User: How does this nanobody sit on its target, a DUF2513 domain-containing protein from Pseudomonas?

Target: MFRDLKLVKRVLIWLEENSPLSGVRRDELREGLLVTVSDSASFDYQLDLLTGGGFVRREPSLAGSDCFKLTWSGHDLLDRLNKES

Starting nanobody: EVQLVESGGRLVRTGGSLRLSCAASGRSISTYTMGWFRQAPGKEREVVAAILVKYDFKWHADFVKGRFTISRDNAKNTVYLQMNSLKPEDTAVYYCAAARFDYSRGRTLLYWGQGTQVTVSS

Reply: All structures and binding outcomes here come from computation, not experiment. Numbering is sequential along each chain, and residues are the binder's unless assigned to the target.

CDR2 lies along the target's helix from Lys9 to Glu17. Thr33, Phe37, Val47 and Ala99 cover the target's stretch from Gly32 to Thr36. In CDR3, Phe101 rests against target Trp14, Asn18, Pro20 and Val24, while Thr108 hydrogen-bonds to target Glu28.

User: What happens with lysine 54 to arginine and phenylalanine 57 to tyrosine?

Reply: Lys54 forms a salt bridge with target Glu17, and Phe57 lies against target Lys9, Arg10 and Ile13. The predicted effect is neutral, so neither edit is kept. Arg54 retains the bridge, and Tyr57 adds a hydrogen bond to target Lys6's backbone without evident benefit.

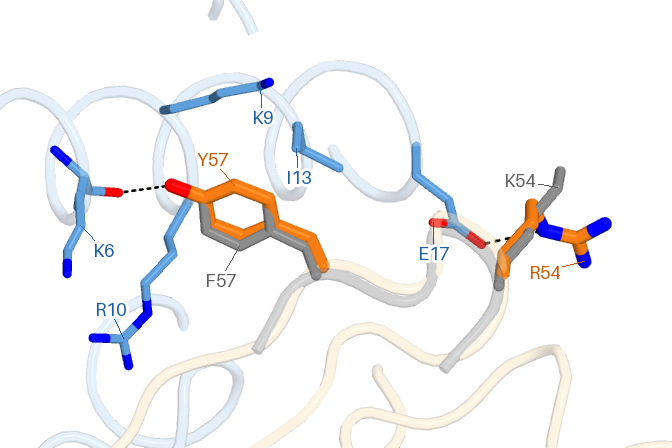
Lysine 54 to arginine and phenylalanine 57 to tyrosine, old side chains gray and new orange, with target Lys6, Lys9, Arg10, Ile13 and Glu17 in blue. These views use one predicted model apiece and draw its polar contacts as dashes; some don't hold up in repeat predictions, and the text doesn't count them.

User: And threonine 108 to valine?

Reply: Thr108 hydrogen-bonds to target Glu28 and touches target Glu31. This step is also predicted to be neutral and is set aside. Valine loses those bonds but nestles among target Trp14, Glu28, Glu31 and Gly32, which may compensate.

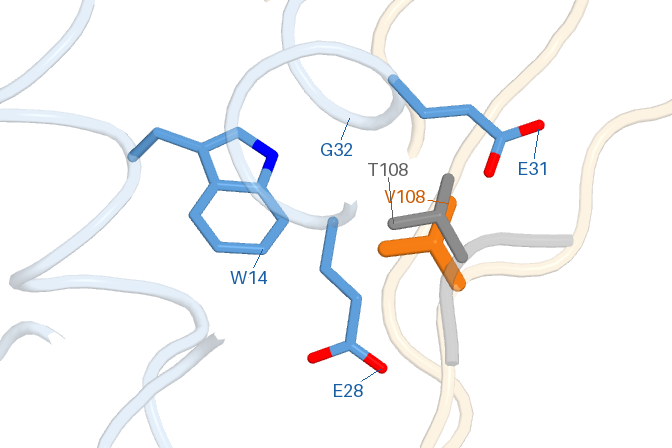
Threonine 108 to valine, with target Trp14, Glu28, Glu31 and Gly32.

User: What about tyrosine 103 to asparagine with arginine 107 to asparagine?

Reply: Tyr103 hydrogen-bonds to the target's backbone at Glu17 and Asn18 and leans on its Pro20, while Arg107 touches target Glu28. The predicted effect is negative. Both asparagines seem too short to make much contact, though neither can be blamed alone.

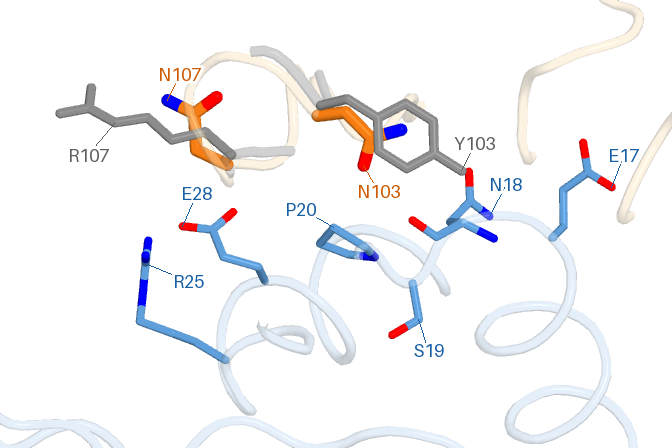
Tyrosine 103 and arginine 107 to asparagine, with target Asn18, Pro20, Arg25 and Glu28.

User: And arginine 107 to lysine alone?

Reply: Arg107 rests on target Glu28, and replacing it has a neutral predicted effect, so arginine stays. Lysine sits near the like charge of target Arg25 but keeps the original contact, probably because it is similarly long.

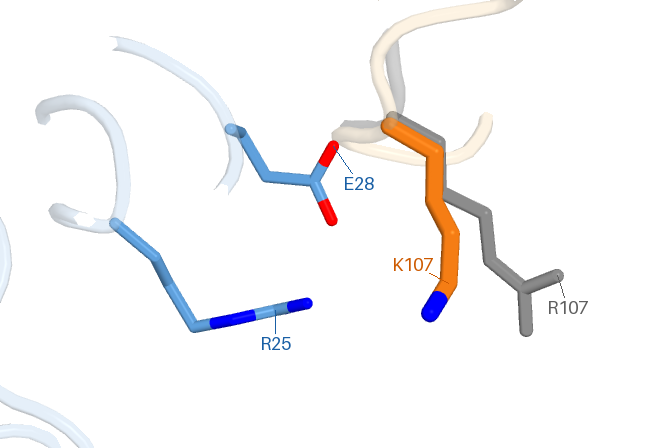
Arginine 107 to lysine, with target Arg25 and Glu28.

User: How about leucine 52 to isoleucine with phenylalanine 101 to aspartate?

Reply: Leu52 touches target Ile13, and Phe101 covers the patch around target Trp14. The predicted effect is strongly negative. No reliable binding arrangement emerges. Placing a charge on that largely nonpolar patch is a plausible cause, but the isoleucine may contribute.

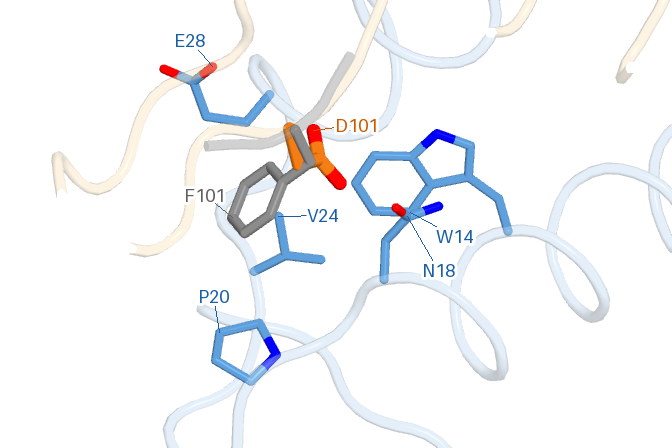
Phenylalanine 101 to aspartate, laid onto the earlier design's pose, with target Trp14, Pro20 and Val24.

User: What does phenylalanine 57 to glutamate do?

Reply: Phe57 lies against target Lys9, Arg10 and Ile13. Here the predicted effect is positive, making this the best design so far. Glu57 still touches target Ile13 and forms a salt bridge with target Lys9, so an acid appears to suit this basic stretch.

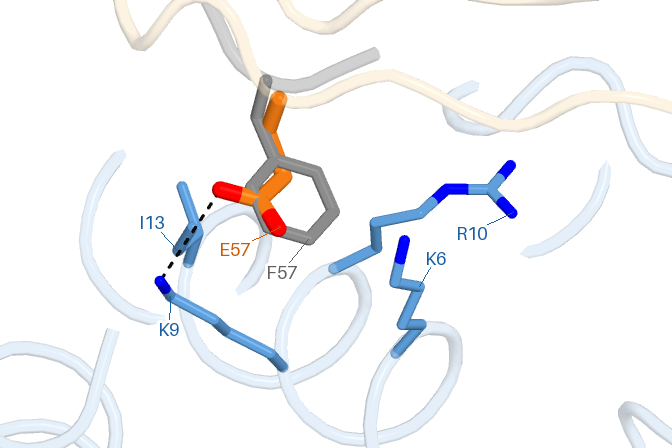
Phenylalanine 57 to glutamate, with target Lys6, Lys9, Arg10 and Ile13.

User: With Glu57 in place, what about threonine 108 to valine?

Reply: Thr108 still hydrogen-bonds to target Glu28. This time the predicted effect is negative. Valine trades those bonds for packing much as before, so its contacts do not explain the different outcome.

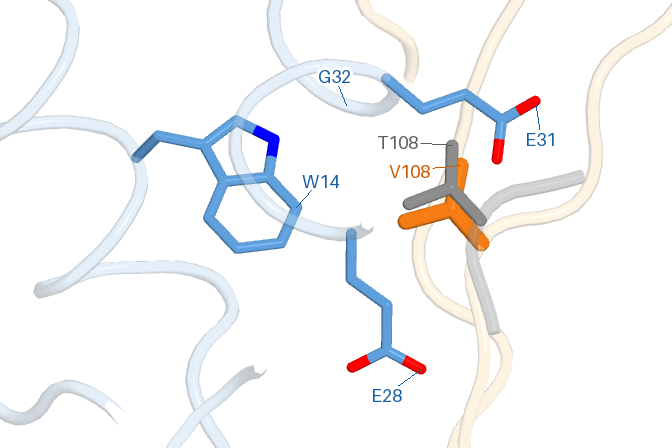
Threonine 108 to valine, with target Trp14, Glu28, Glu31 and Gly32.

User: And leucine 52 to aspartate with alanine 99 to lysine?

Reply: Leu52 touches target Arg10 and Ile13, and Ala99 sits against target Gly32 and Leu34. The pair has a strongly negative predicted effect, leaving the binder's placement uncertain. Either charge could be costly to bury, and lysine may not fit.

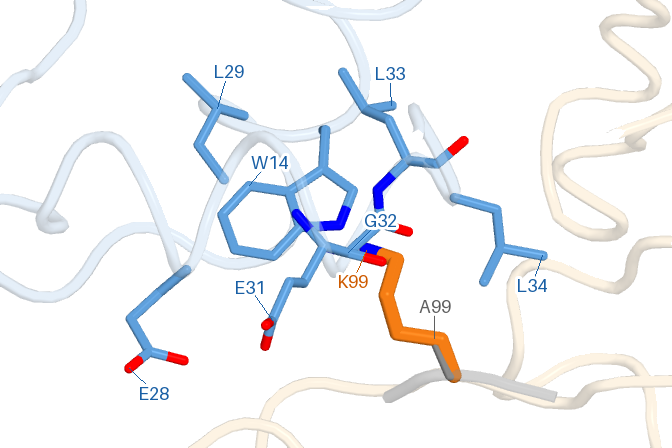
Alanine 99 to lysine, laid onto the earlier design's pose, with target Gly32, Leu33 and Leu34.

User: What about phenylalanine 101 to isoleucine?

Reply: Phe101 spans target Trp14, Asn18, Pro20 and Val24. The predicted effect is strongly negative. Isoleucine reaches only target Asn18, and Tyr103 and Arg107 lose contacts too. Hydrophobicity alone seems insufficient where a broad ring covers the patch and may steady the loop.

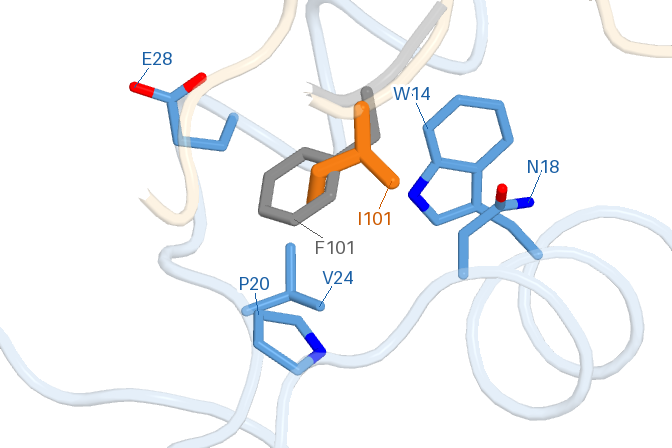
Phenylalanine 101 to isoleucine, with target Trp14, Asn18, Pro20 and Val24.

User: And phenylalanine 101 to tyrosine with glycine 106 to serine?

Reply: Phe101 covers that same patch, while Gly106 only grazes target Arg25 and Glu28. The predicted effect is positive, and both edits carry forward. Tyr101 keeps most of the ring's contacts and reaches target Glu28, while Ser106's backbone hydrogen-bonds to target Arg25. Either could account for the gain.

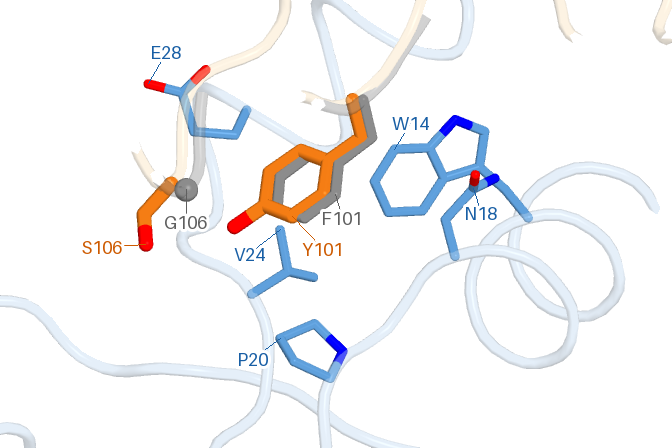
Phenylalanine 101 to tyrosine and glycine 106 to serine, with target Trp14, Pro20, Val24 and Glu28.

User: How about tyrosine 55 to lysine with arginine 107 to histidine?

Reply: Tyr55 touches target Ile13 and hydrogen-bonds to target Glu17, and Arg107 rests on target Glu28. A positive predicted effect makes this the best design so far. His107 hydrogen-bonds to target Glu28, Lys55 touches only target Ile13, and Leu52 gains target Leu33. Lys54 loses its salt bridge, so the contacts offer no simple explanation.

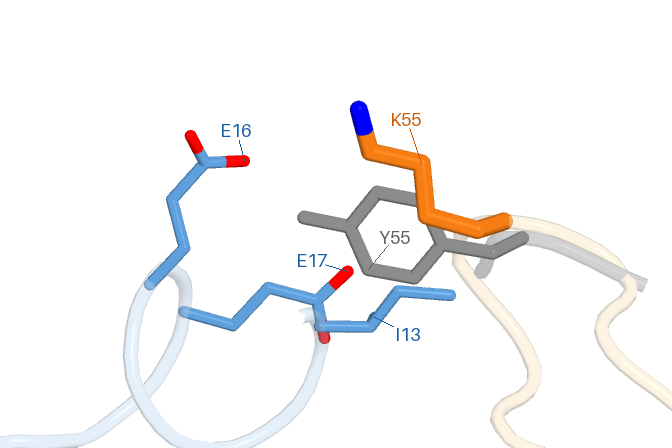
Tyrosine 55 to lysine, with target Ile13, Glu16 and Glu17.

User: What does glycine 35 to alanine do?

Reply: Gly35 scarcely reaches target Leu34. The predicted effect is negative, even though alanine now makes that contact. The added methyl may crowd a snug spot.

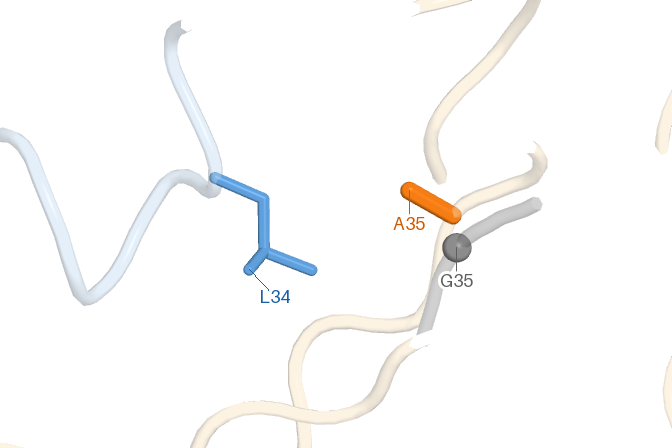
Glycine 35 to alanine, with target Leu34.

User: And lysine 55 to methionine with tryptophan 59 to glutamate?

Reply: Lys55 touches target Ile13, and Trp59 lies on target Arg10. Together the edits have a negative predicted effect. Both contacts persist, but Phe37 loses target Thr36. Giving up either lysine's charge or tryptophan's broad face might be responsible.

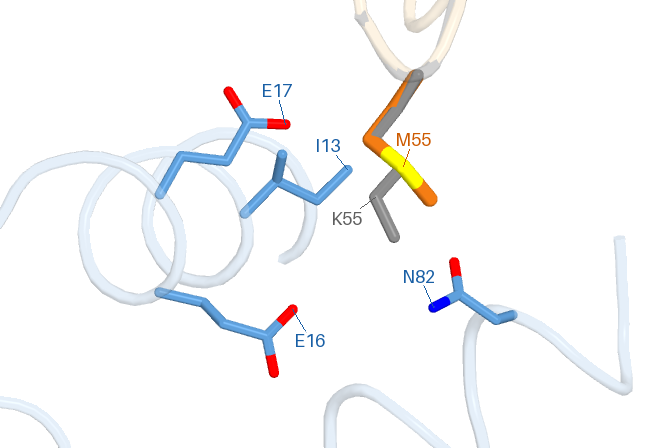
Lysine 55 to methionine, with target Ile13, Glu16 and Glu17.

User: What about leucine 52 to tryptophan with glutamate 57 to tyrosine?

Reply: Leu52 sits among target Arg10, Ile13 and Leu33, and Glu57 pairs with target Lys9. This step's predicted effect is strongly negative. Trp52 extends to target Trp14, Glu17 and Asn18, Tyr57 cannot form the salt bridge, and Thr33 loses its hydrogen bond to target Gly32. Added bulk and lost charge may both matter.

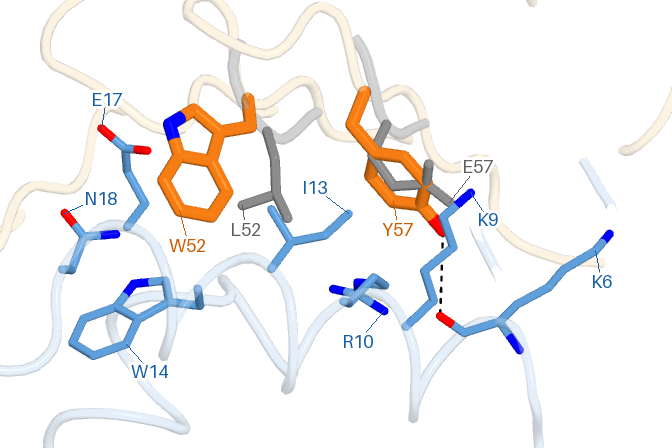
Leucine 52 to tryptophan and glutamate 57 to tyrosine, with target Lys9, Ile13, Trp14 and Glu17.

User: And lysine 55 to leucine?

Reply: Lys55 leans on target Ile13. The predicted effect is negative. Leucine hardly meets the target, and Leu52 slips off target Arg10 and Ile13, although Lys54 regains its salt bridge. Since methionine also features in a poorer design, lysine's charge near target Glu16 and Glu17 may matter as well as its reach.

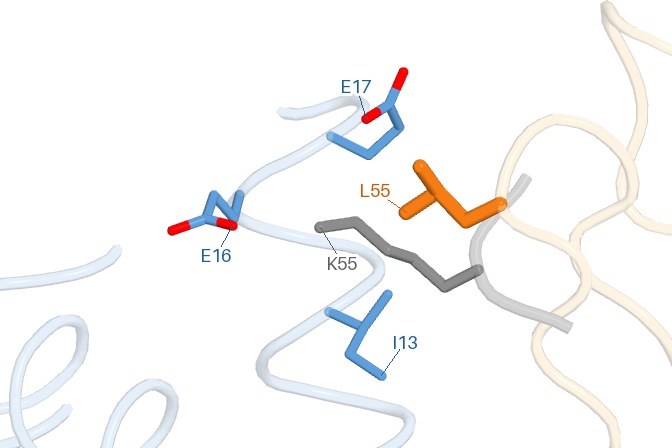
Lysine 55 to leucine, with target Ile13, Glu16 and Glu17.

User: What happens with histidine 107 to arginine?

Reply: His107 hydrogen-bonds to target Glu28. The predicted effect is neutral, so histidine stays. Arginine forms a salt bridge there, perhaps offset by nearby target Arg25. This reversal suggests that Lys55 supplies most of the gain seen when it arrives with His107.

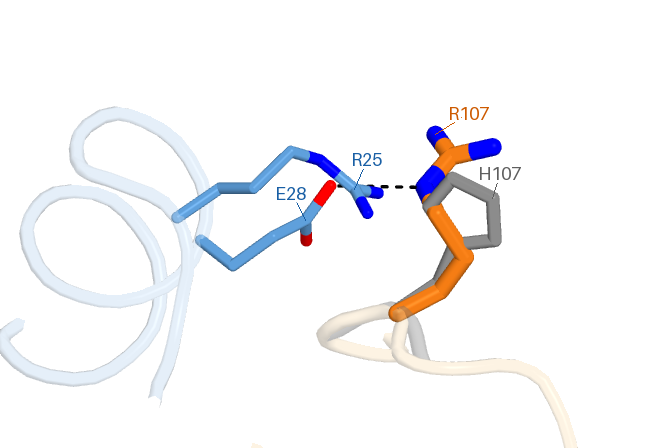
Histidine 107 to arginine, with target Arg25 and Glu28.

User: And histidine 107 to lysine?

Reply: His107 has the same bond to target Glu28, and again the predicted effect is neutral. Lysine substitutes a salt bridge, apparently an even trade.

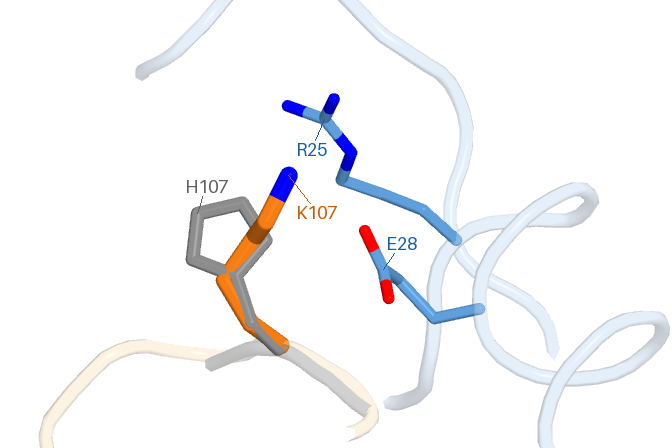
Histidine 107 to lysine, with target Arg25 and Glu28.

User: Which design is best overall, and what does this target want?

Reply: The best carries Lys55, Glu57, Tyr101, Ser106 and His107. It has a confidently modelled interface and is predicted to be far better than the start.

Its sequence: EVQLVESGGRLVRTGGSLRLSCAASGRSISTYTMGWFRQAPGKEREVVAAILVKKDEKWHADFVKGRFTISRDNAKNTVYLQMNSLKPEDTAVYYCAAARYDYSRSHTLLYWGQGTQVTVSS

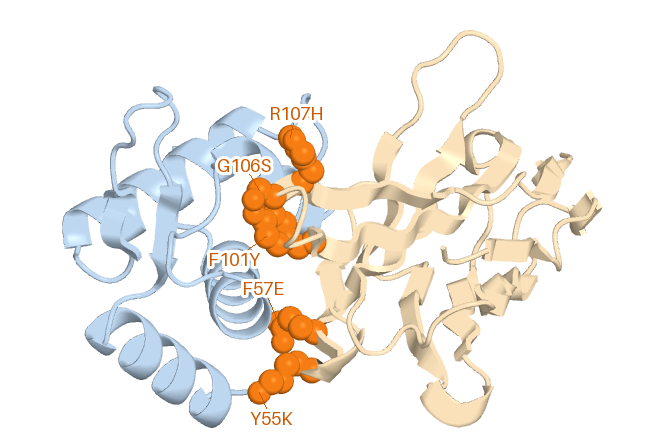
The whole final complex, target pale blue and binder pale orange, with side chains that differ from the start as orange spheres.

The predictions favor an aromatic ring at binder position 101 over target Trp14, Pro20 and Val24, an acid at 57 facing target Lys9, and lysine at 55 beside target Ile13. Near target Glu28, they accept histidine, arginine or lysine at 107, while threonine is safer than valine at 108. They also support keeping Leu52, Trp59, Ala99, Tyr103 and Ser106, though only through paired edits.

They disfavor losing the ring at 101, enlarging Gly35 and making 55 purely nonpolar. With the same caution about paired edits, they argue against charge or bulk at 52 and 99, and against short side chains at 103 and 107.